# Mutating a helical minibinder against SsrA-binding protein

A tyrosine on a strand, directly after a helical isoleucine, offered both an aromatic ring and a hydrogen-bonding hydroxyl within a site rich in charged side chains. It belonged to the target, bacterial SsrA-binding protein, which works with tmRNA to rescue stalled ribosomes. Every structure and binding outcome described here was computed, not measured.

Target sequence: MSKKAPGANVIAQNKKARHIYELSDNHEAGISLTGSEVKSLRAGHVNFRDSYVDFRNGEAFLVGLHIAPYDNAGYAQHDPDRDRKLLLHAHEIENLARSVEQKGYTVVPTKLYFARGKVKVDIAVGRGKKLHDQREDLKRRAEDRDTQRELARF

Starting binder sequence: SEEEREELRELLEFLRETREEIQEQEERERREGRRGQNSYRAQRRRRIRRQFYRLMEEQIQLVIRLLQQ

Modelled complex:
């Protein structure tokens, strides 16, 4: 399951990370959540902020993700800013931890979504974005816009 | 091209709004006070946040320079 299924129910995308980092080495991870956190995610009450993945003792944690309290009645008991354990295969954790040790690399969440009734998070290796990469991304967007206008005339 | 410049202006606006949001969040966190946290986790959190902010500022300056051409 290295790629997300088309049509997955997207909760949120980390637009900040996509603009700031050059992203590679994508992985889908499970994430350990409480019931109240899942309810807040269904309502879209989440913010990626400056979150990242921290590796500790062969485990991976998503740090800095904000999931707002769901309700003032009973379910508003989760800490909105707690570290959350990610569910990844051991070899994935080992490979990603190695990438973090390289200069300038950070592992960041890129997307939260529901798949088969469970919350999943995409994570990727990020490094500083170069001027050339920025220009190519903008050029591709402009070409796509021109193509869609041409097709609309038919 | 004009379309490229339009995309750069939209990106610049997005980055500036993001900078404002992060600054507001940081100020809110200072006021609400997590004093005296010196754990390795707290130090790493602060380092990553500074890196995130630095990379964002670099992107803002890059976009500004591209718009000046």
């Amino acid at each position: 399951m290295s790629k997300k299924a088309p049509g997955a129910n997207v909760i949120a995308q980390n637009k900040k990370a996509r603009h700031i980092y050059e992203l590679s080495d994508n992985h889908e991870a499970g994430i350990s959540l409480t019931g109240s956190e899942v309810k807040s995610l269904r309502a879209g009450h989440v913010n990626f902020r400056d979150s990242y993945v921290d590796f500790r003792n062969g485990e991976a944690f998503l740090v800095g993700l904000h999931i707002a309290p769901y309700d003032n009645a009973g379910y508003a008991q989760h800490d909105p800013d707690r570290d959350r354990k990610l569910l990844l295969h051991a070899h994935e954790i080992e490979n990603l931890a190695r990438s973090v040790e390289q200069k300038g690399y950070t592992v960041v969440p890129t997307k939260l979504y529901f798949a088969r009734g469970k919350v999943k998070v995409d994570i990727a290796v990020g490094r500083g974005k170069k001027l050339h990469d920025q220009r190519e991304d903008l050029k591709r967007r402009a070409e796509d816009r021109d193509t869609q206008r041409e097709l609309a005339r038919f | 091209s004009e379309e490229e410049r339009e995309e750069l202006r939209e990106l610049l606006e997005f980055l500036r709004e993001t900078r404002e949001e992060i600054q507001e969040q940081e100020e809110r966190e200072r006021r609400e006070g997590r004093r005296g946290q010196n754990s390795y986790r707290a130090q790493r959190r602060r380092r990553i946040r500074r890196q995130f902010y630095r990379l964002m500022e670099e992107q803002i300056q890059l976009v500004i320079r591209l718009l000046q051409q």

The 69-residue binder used two helices. Helix 1 ran past target Lys16 and His19, while helix 2 covered that tyrosine, Tyr21, along with target Ile20, Asp50 and Tyr52. A script chose the mutations, and each candidate was built on and compared with the reference, meaning the best design so far.

## 1. Q59K

In silico, the Q59K candidate's affinity was on par with the starting design, which remained the reference. Gln59 on binder helix 2 had rested against target Ile20. Lysine instead hydrogen-bonded to the backbone of target His19 but approached target Lys129, so charge repulsion may have offset the new bond.

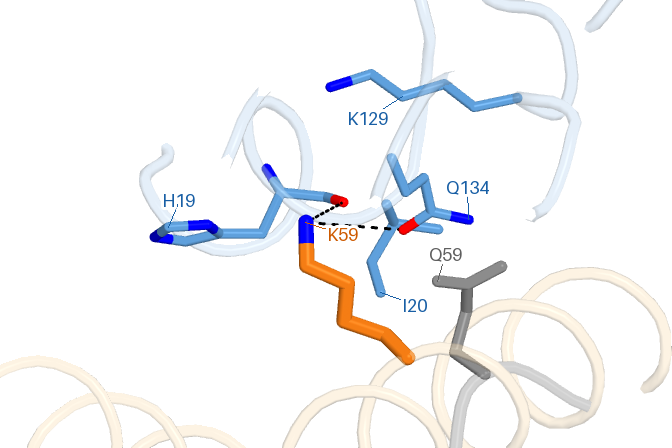
Q59K, with the old side chain in gray, the new one in orange, and target His19, Ile20, Lys129 and Gln134 in blue. Only one of the repeated predictions is pictured each time, with dashes for its possible hydrogen bonds; some don't hold up in repeat predictions, and the text doesn't count them.

## 2. T18I/R28K/R45W

There was reason to expect that T18I/R28K/R45W made binding much weaker, and it was discarded. No reliable pose emerged. In the reference, binder Thr18 touched target Lys16, binder Arg28 lay near target Arg49, and binder Arg45 formed a salt bridge with target Asp50. Losing that bridge to a bulky tryptophan was a plausible cause, though not an isolated one.

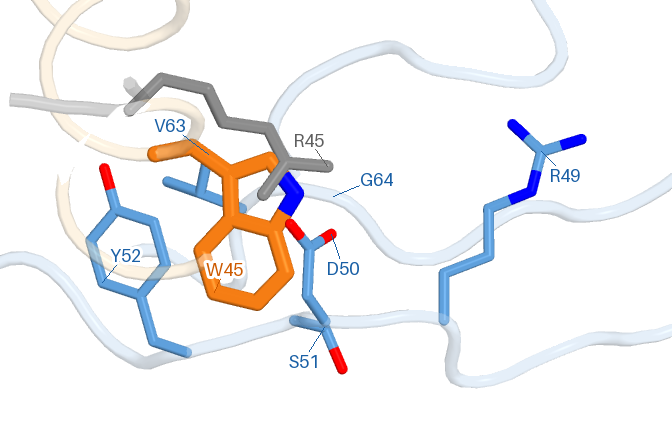
R45W laid onto the earlier design's pose, with target Arg49, Asp50, Tyr52 and Val63.

## 3. F52Q

The F52Q substitution was predicted to enhance affinity, and this candidate became the reference. Phe52 on binder helix 2 had packed against target Lys16, Ile20, Tyr21 and Asp50. Glutamine kept the packing with the last three and added hydrogen bonds to Lys16 and Tyr21.

Binder Gln51 also gained a hydrogen bond to target Tyr21, although binder Glu21 lost its salt bridge to target Lys16. This partly polar patch apparently suited an amide better than a ring with no polar group.

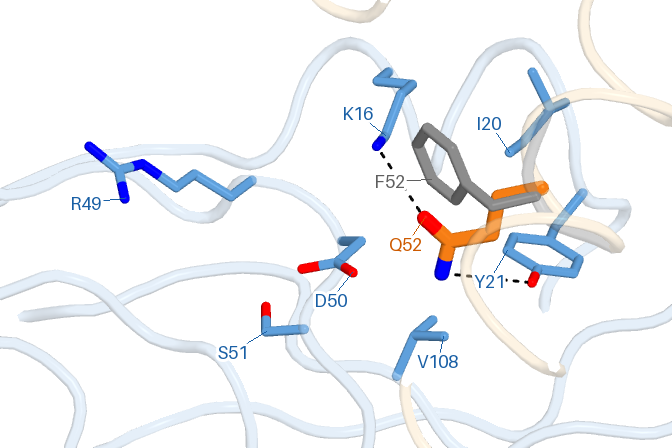
F52Q among target Lys16, Ile20, Tyr21 and Asp50.

## 4. Q52P

Q52P greatly weakened predicted binding and was dropped. The binder could no longer be placed with confidence. Proline removed the amide that bonded to target Lys16 and Tyr21 and, lacking a backbone NH, probably also distorted helix 2.

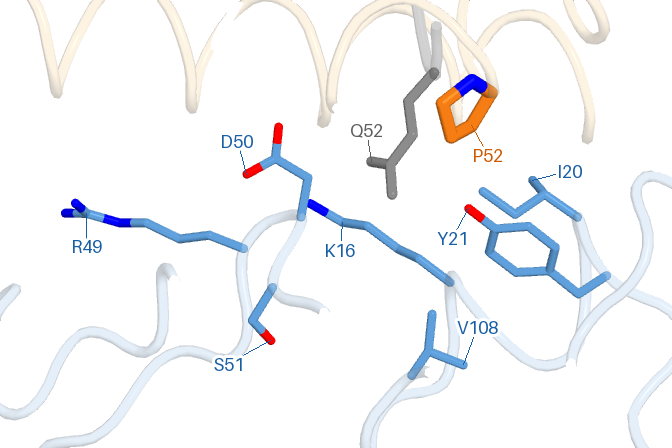
Q52P with target Lys16, Ile20, Tyr21 and Asp50.

## 5. R49Q/Q52N/L55A

In silico, the affinity of R49Q/Q52N/L55A declined sharply, leaving no dependable pose, and the reference stood. Binder Arg49 had paired with target Asp50, binder Gln52 had bonded to target Lys16 and Tyr21, and binder Leu55 had covered target Ile20, Tyr21 and Gly128. The lost charge, shorter amide and smaller hydrophobic surface could each have contributed.

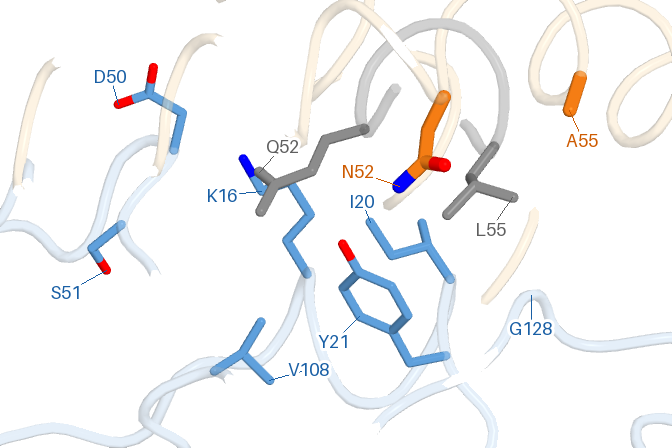
Q52N and L55A laid onto the earlier design's pose, with target Lys16, Ile20, Tyr21, Asp50 and Gly128.

## 6. R34L/I48V/L62H

There was reason to expect that R34L/I48V/L62H made binding neither stronger nor weaker, so it was not kept. Binder loop position 34 had no lasting target contact with either side chain, and valine at 48 met target Tyr52 as isoleucine had. Binder His62 retained packing with target Leu131, bonded to its backbone and reached target Gln134, with no evident net benefit.

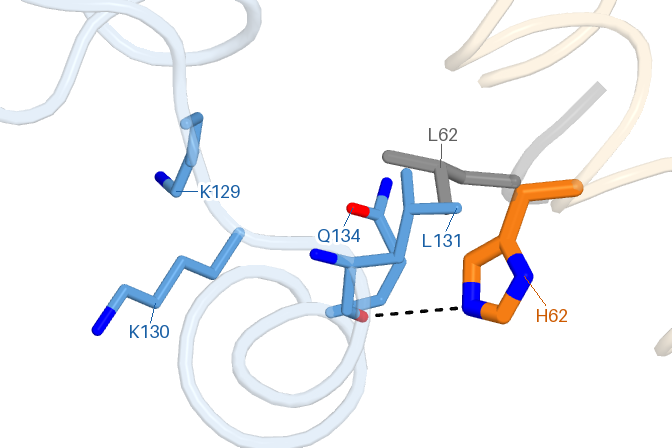
L62H beside target Lys129, Lys130, Leu131 and Gln134.

## 7. E3D/T18I/Q69M

The E3D/T18I/Q69M substitutions reduced modelled affinity and were set aside. Both ends of the binder let go: position 3 lost its salt bridges to target Arg145 and Arg149, and position 69 its hydrogen bond to target Arg135. Binder Ile18 still touched target Lys16, but the pose shifted and helix 1 rearranged its contacts. No single mutation could be blamed.

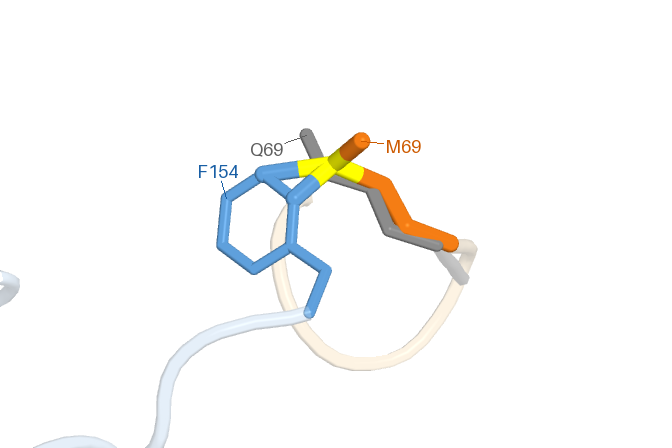
Q69M with target Phe154, the old binder laid onto the new pose.

## 8. E3I

E3I had no appreciable effect on predicted binding, and Glu3 stayed. Isoleucine near the start of helix 1 gave up the salt bridges to target Arg145 and Arg149 and only grazed the surface. Binder Glu10 picked up a bridge to target Arg145, which may have compensated.

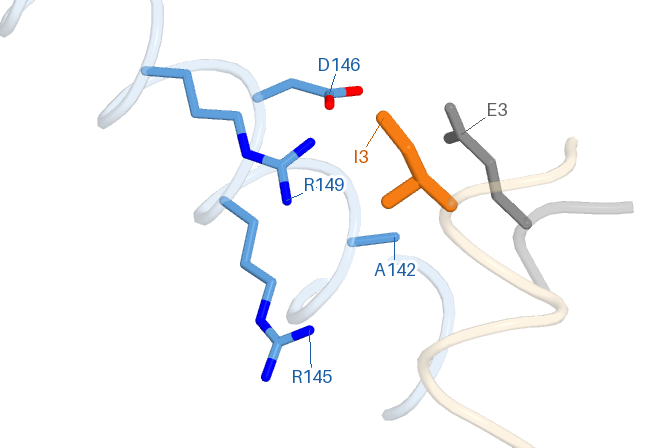
E3I near target Ala142, Arg145, Asp146 and Arg149.

## 9. T18E/Y40R

In silico, the T18E/Y40R candidate's affinity improved over the reference, and both mutations were carried forward. Glu18 on binder helix 1 lay against target Lys16 as threonine had, while position 40 on helix 2 made no persistent contact before or after. An acid near that lysine could have been favorable, but no salt bridge appeared, and the contacts left the gain unexplained.

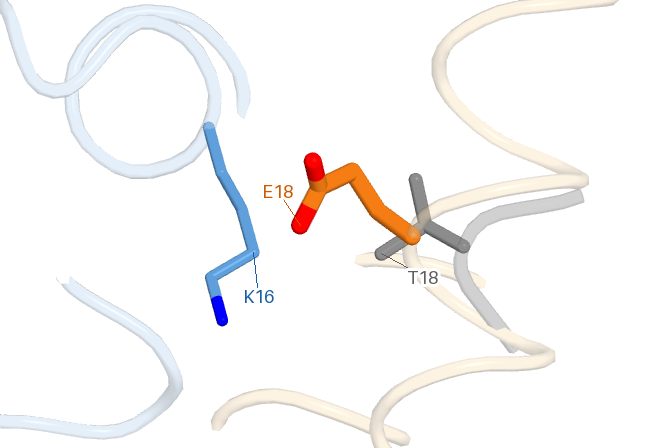
T18E next to target Lys16.

## 10. I48V/R54M/M56L

There was reason to expect that I48V/R54M/M56L made binding stronger, and it became the reference. On binder helix 2, Val48 kept the contacts with target Tyr52 and Thr106, Leu56 kept those with target Lys16 and Ile20, and position 54 still had no steady partner.

Backbone hydrogen bonds appeared between binder Arg45 and target Tyr52, and between binder Gln51 and target Gly104. The helix may have seated more closely, but the credit could not be assigned to one mutation.

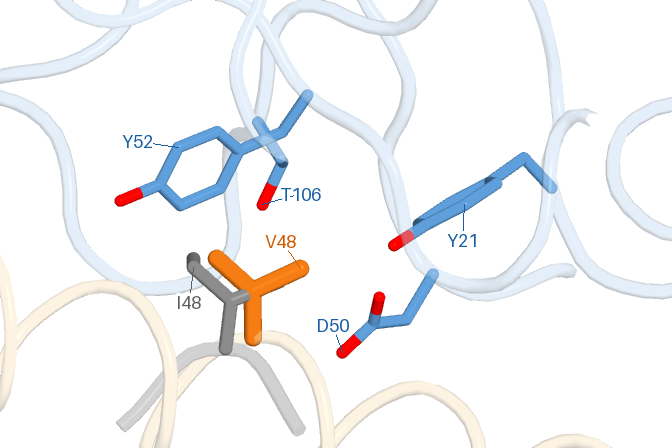
I48V with target Tyr21, Asp50, Tyr52 and Thr106.

## 11. L62Y

The L62Y substitution was computed to be neutral for affinity and was not adopted. Leu62, late in binder helix 2, had contacted target Gln134, Arg135 and Leu138. Tyrosine leaned on target Leu131 instead, apparently an even trade.

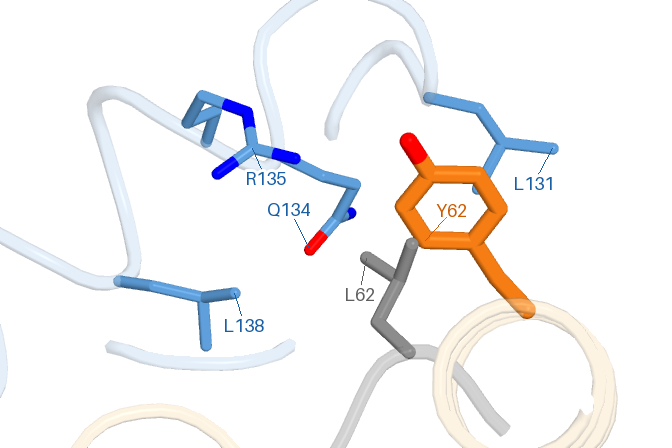
L62Y among target Leu131, Gln134, Arg135 and Leu138.

## 12. L15A/L55K/L66I

L15A/L55K/L66I severely weakened modelled binding and was rejected, its placement uncertain. Binder Leu15 had only brushed target His19, and binder Leu66 had met target Leu138. Binder Leu55 had sat on target Ile20, Tyr21 and Gly128, so a charge on that nonpolar surface was the likeliest problem, though it was not tested alone.

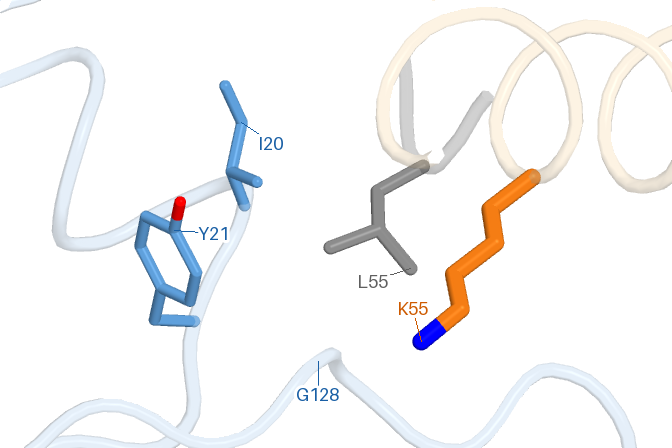
L55K with target Ile20, Tyr21 and Gly128.

## 13. Q25R

In silico, the Q25R candidate's affinity was level with the reference, which was retained. Like glutamine, arginine at this helix 1 position lay along target Arg49. It added a salt bridge to target Asp50 but brought positive charge near target Lys16 and Arg49, and the effects may have cancelled.

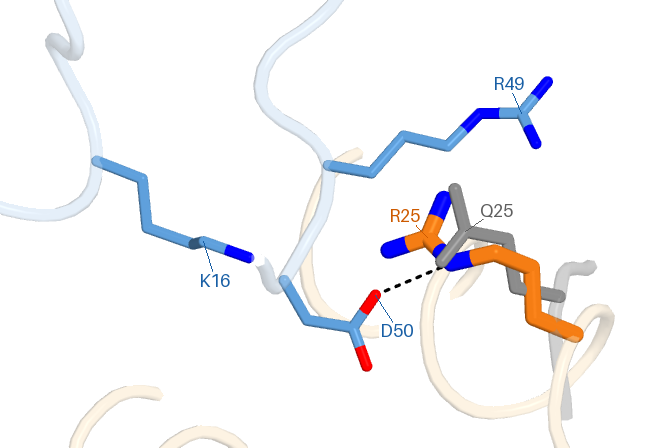
Q25R near target Lys16, Arg49 and Asp50.

## 14. Q25M/R45N/V48Q

There was reason to expect far weaker binding from Q25M/R45N/V48Q, which gave no trustworthy complex and went no further. Binder Gln25 had touched target Arg49, binder Arg45 had engaged target Asp50 and Tyr52, and binder Val48 had packed against target Tyr52 and Thr106. As in candidate 2, removing Arg45 accompanied a large decline, although making position 48 polar could also have mattered.

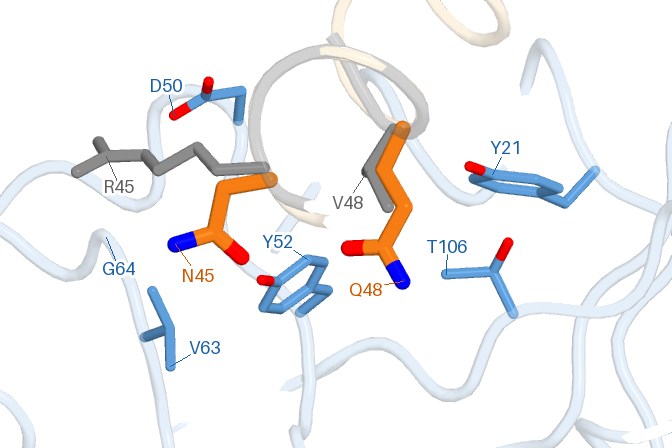
R45N and V48Q laid onto the earlier design's pose, with target Tyr21, Asp50, Tyr52 and Thr106.

## 15. Q51R/L62V/L66H

The Q51R/L62V/L66H substitutions greatly reduced predicted affinity and were abandoned. The binding mode was unresolved. Binder Gln51 had hydrogen-bonded to target Tyr21, Thr106 and the Gly104 backbone, a network that a longer, charged arginine might not reproduce. Binder Leu62 and Leu66 had both touched target Leu138, so lost packing was another possible cause.

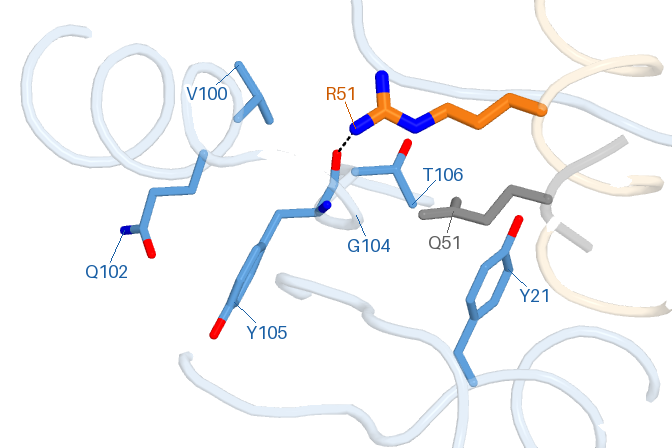
Q51R with target Tyr21, Gly104, Tyr105 and Thr106.

## 16. E18W

E18W weakened computed binding, so Glu18 stayed. Tryptophan kept the contact with target Lys16 and reached target Ile20, and binder Glu21 regained its salt bridge to Lys16. However, binder Gln52 lost its hydrogen bond to that lysine, and helix 1 lost packing with target Lys15 and Arg49. The large ring seemed to disturb more than it added.

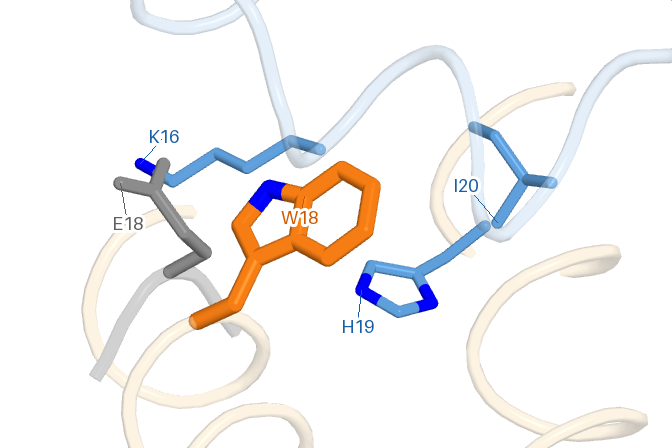
E18W beside target Lys16, His19 and Ile20.

## 17. L11R/L66H

In silico, the affinity of L11R/L66H roughly matched the reference, and neither mutation was kept. Binder Arg11 lay against target His19 as leucine had, and binder Leu15 joined it there. Binder His66 lost the contact with target Leu138. That tolerance suggested L66H alone had not caused the decline in candidate 15.

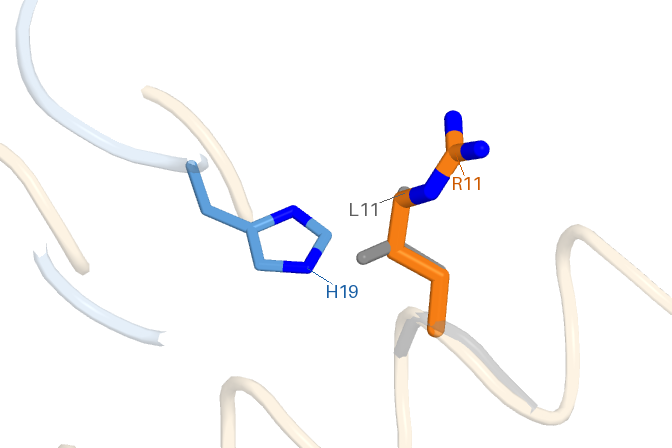
L11R with target His19, the old binder laid onto the new pose.

## 18. Q23R

There was reason to expect that Q23R left binding about the same, and the reference was unchanged. Neither side chain at this helix 1 position held a contact with the target, which probably explained the indifference.

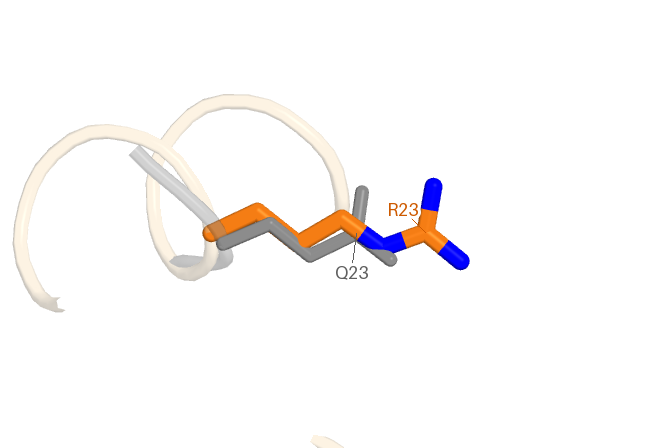
Q23R, with no target residue close enough to be drawn.

## 19. E21Q/Q52F/L62V

The E21Q/Q52F/L62V substitutions were predicted to reduce affinity and were not taken up. Binder position 21 lost its hydrogen bond to target Asn47, and binder Val62 traded target Arg135 and Leu138 for Leu131. Binder Phe52 filled its old patch without the hydrogen bonds to target Lys16 and Tyr21, while binder Gln51 also lost hold of Tyr21. This mirrored candidate 3, pointing to Q52F without excluding the other mutations.

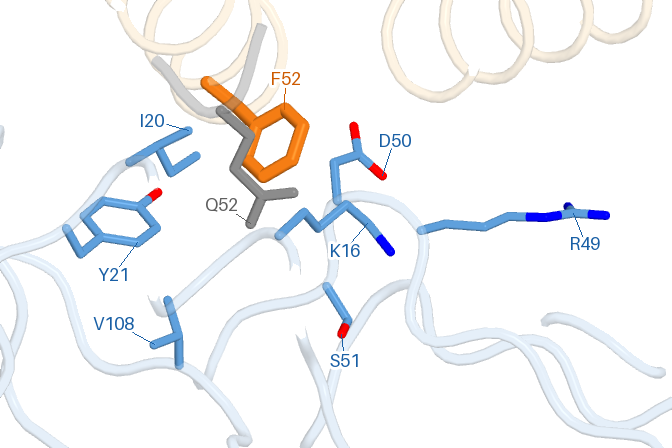
Q52F among target Lys16, Ile20, Tyr21 and Asp50.

## The final design

Candidate 10 was the best overall, with predicted binding far better than the start. It carried T18E/Y40R/I48V/F52Q/R54M/M56L.

Final binder sequence: SEEEREELRELLEFLREEREEIQEQEERERREGRRGQNSRRAQRRRRVRRQQYMLLEEQIQLVIRLLQQ

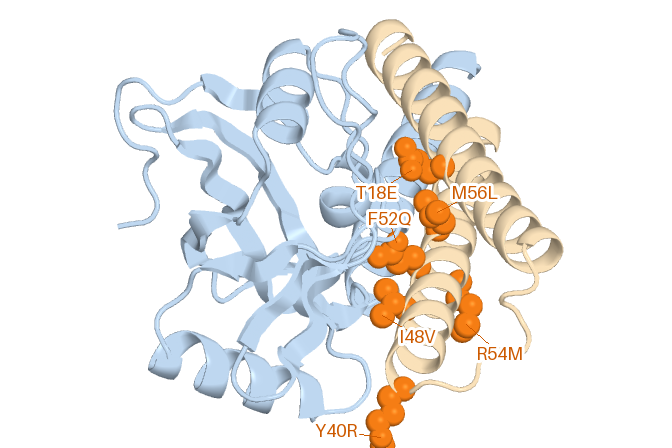
The whole final complex, with the target in pale blue, the binder in pale orange and side chains that differ from the start as orange spheres.

## What the predictions favored

The predictions favored an interface carried by binder helix 2, with glutamines at 51 and 52 hydrogen-bonding around target Tyr21. Gln52 had the clearest support, since F52Q was the only gain from a single mutation. Aliphatic side chains flanked this pair: valine at 48 against target Tyr52, and leucines at 55 and 56 against target Ile20. Binder arginines at 44, 45 and 49 complemented target Asp54 and Asp50. On helix 1, binder Phe14 and Glu18 lay against target Lys16, though the benefit of T18E was never separated from that of Y40R.

Binder positions 3, 11, 23, 25, 59, 62 and 66 each tolerated some change without a predicted gain. The predictions disfavored proline or phenylalanine at 52 and tryptophan at 18. With less certainty, because those mutations came in groups, they also disfavored replacing binder Arg45 or Gln51, making position 48 polar, and shrinking or charging Leu55.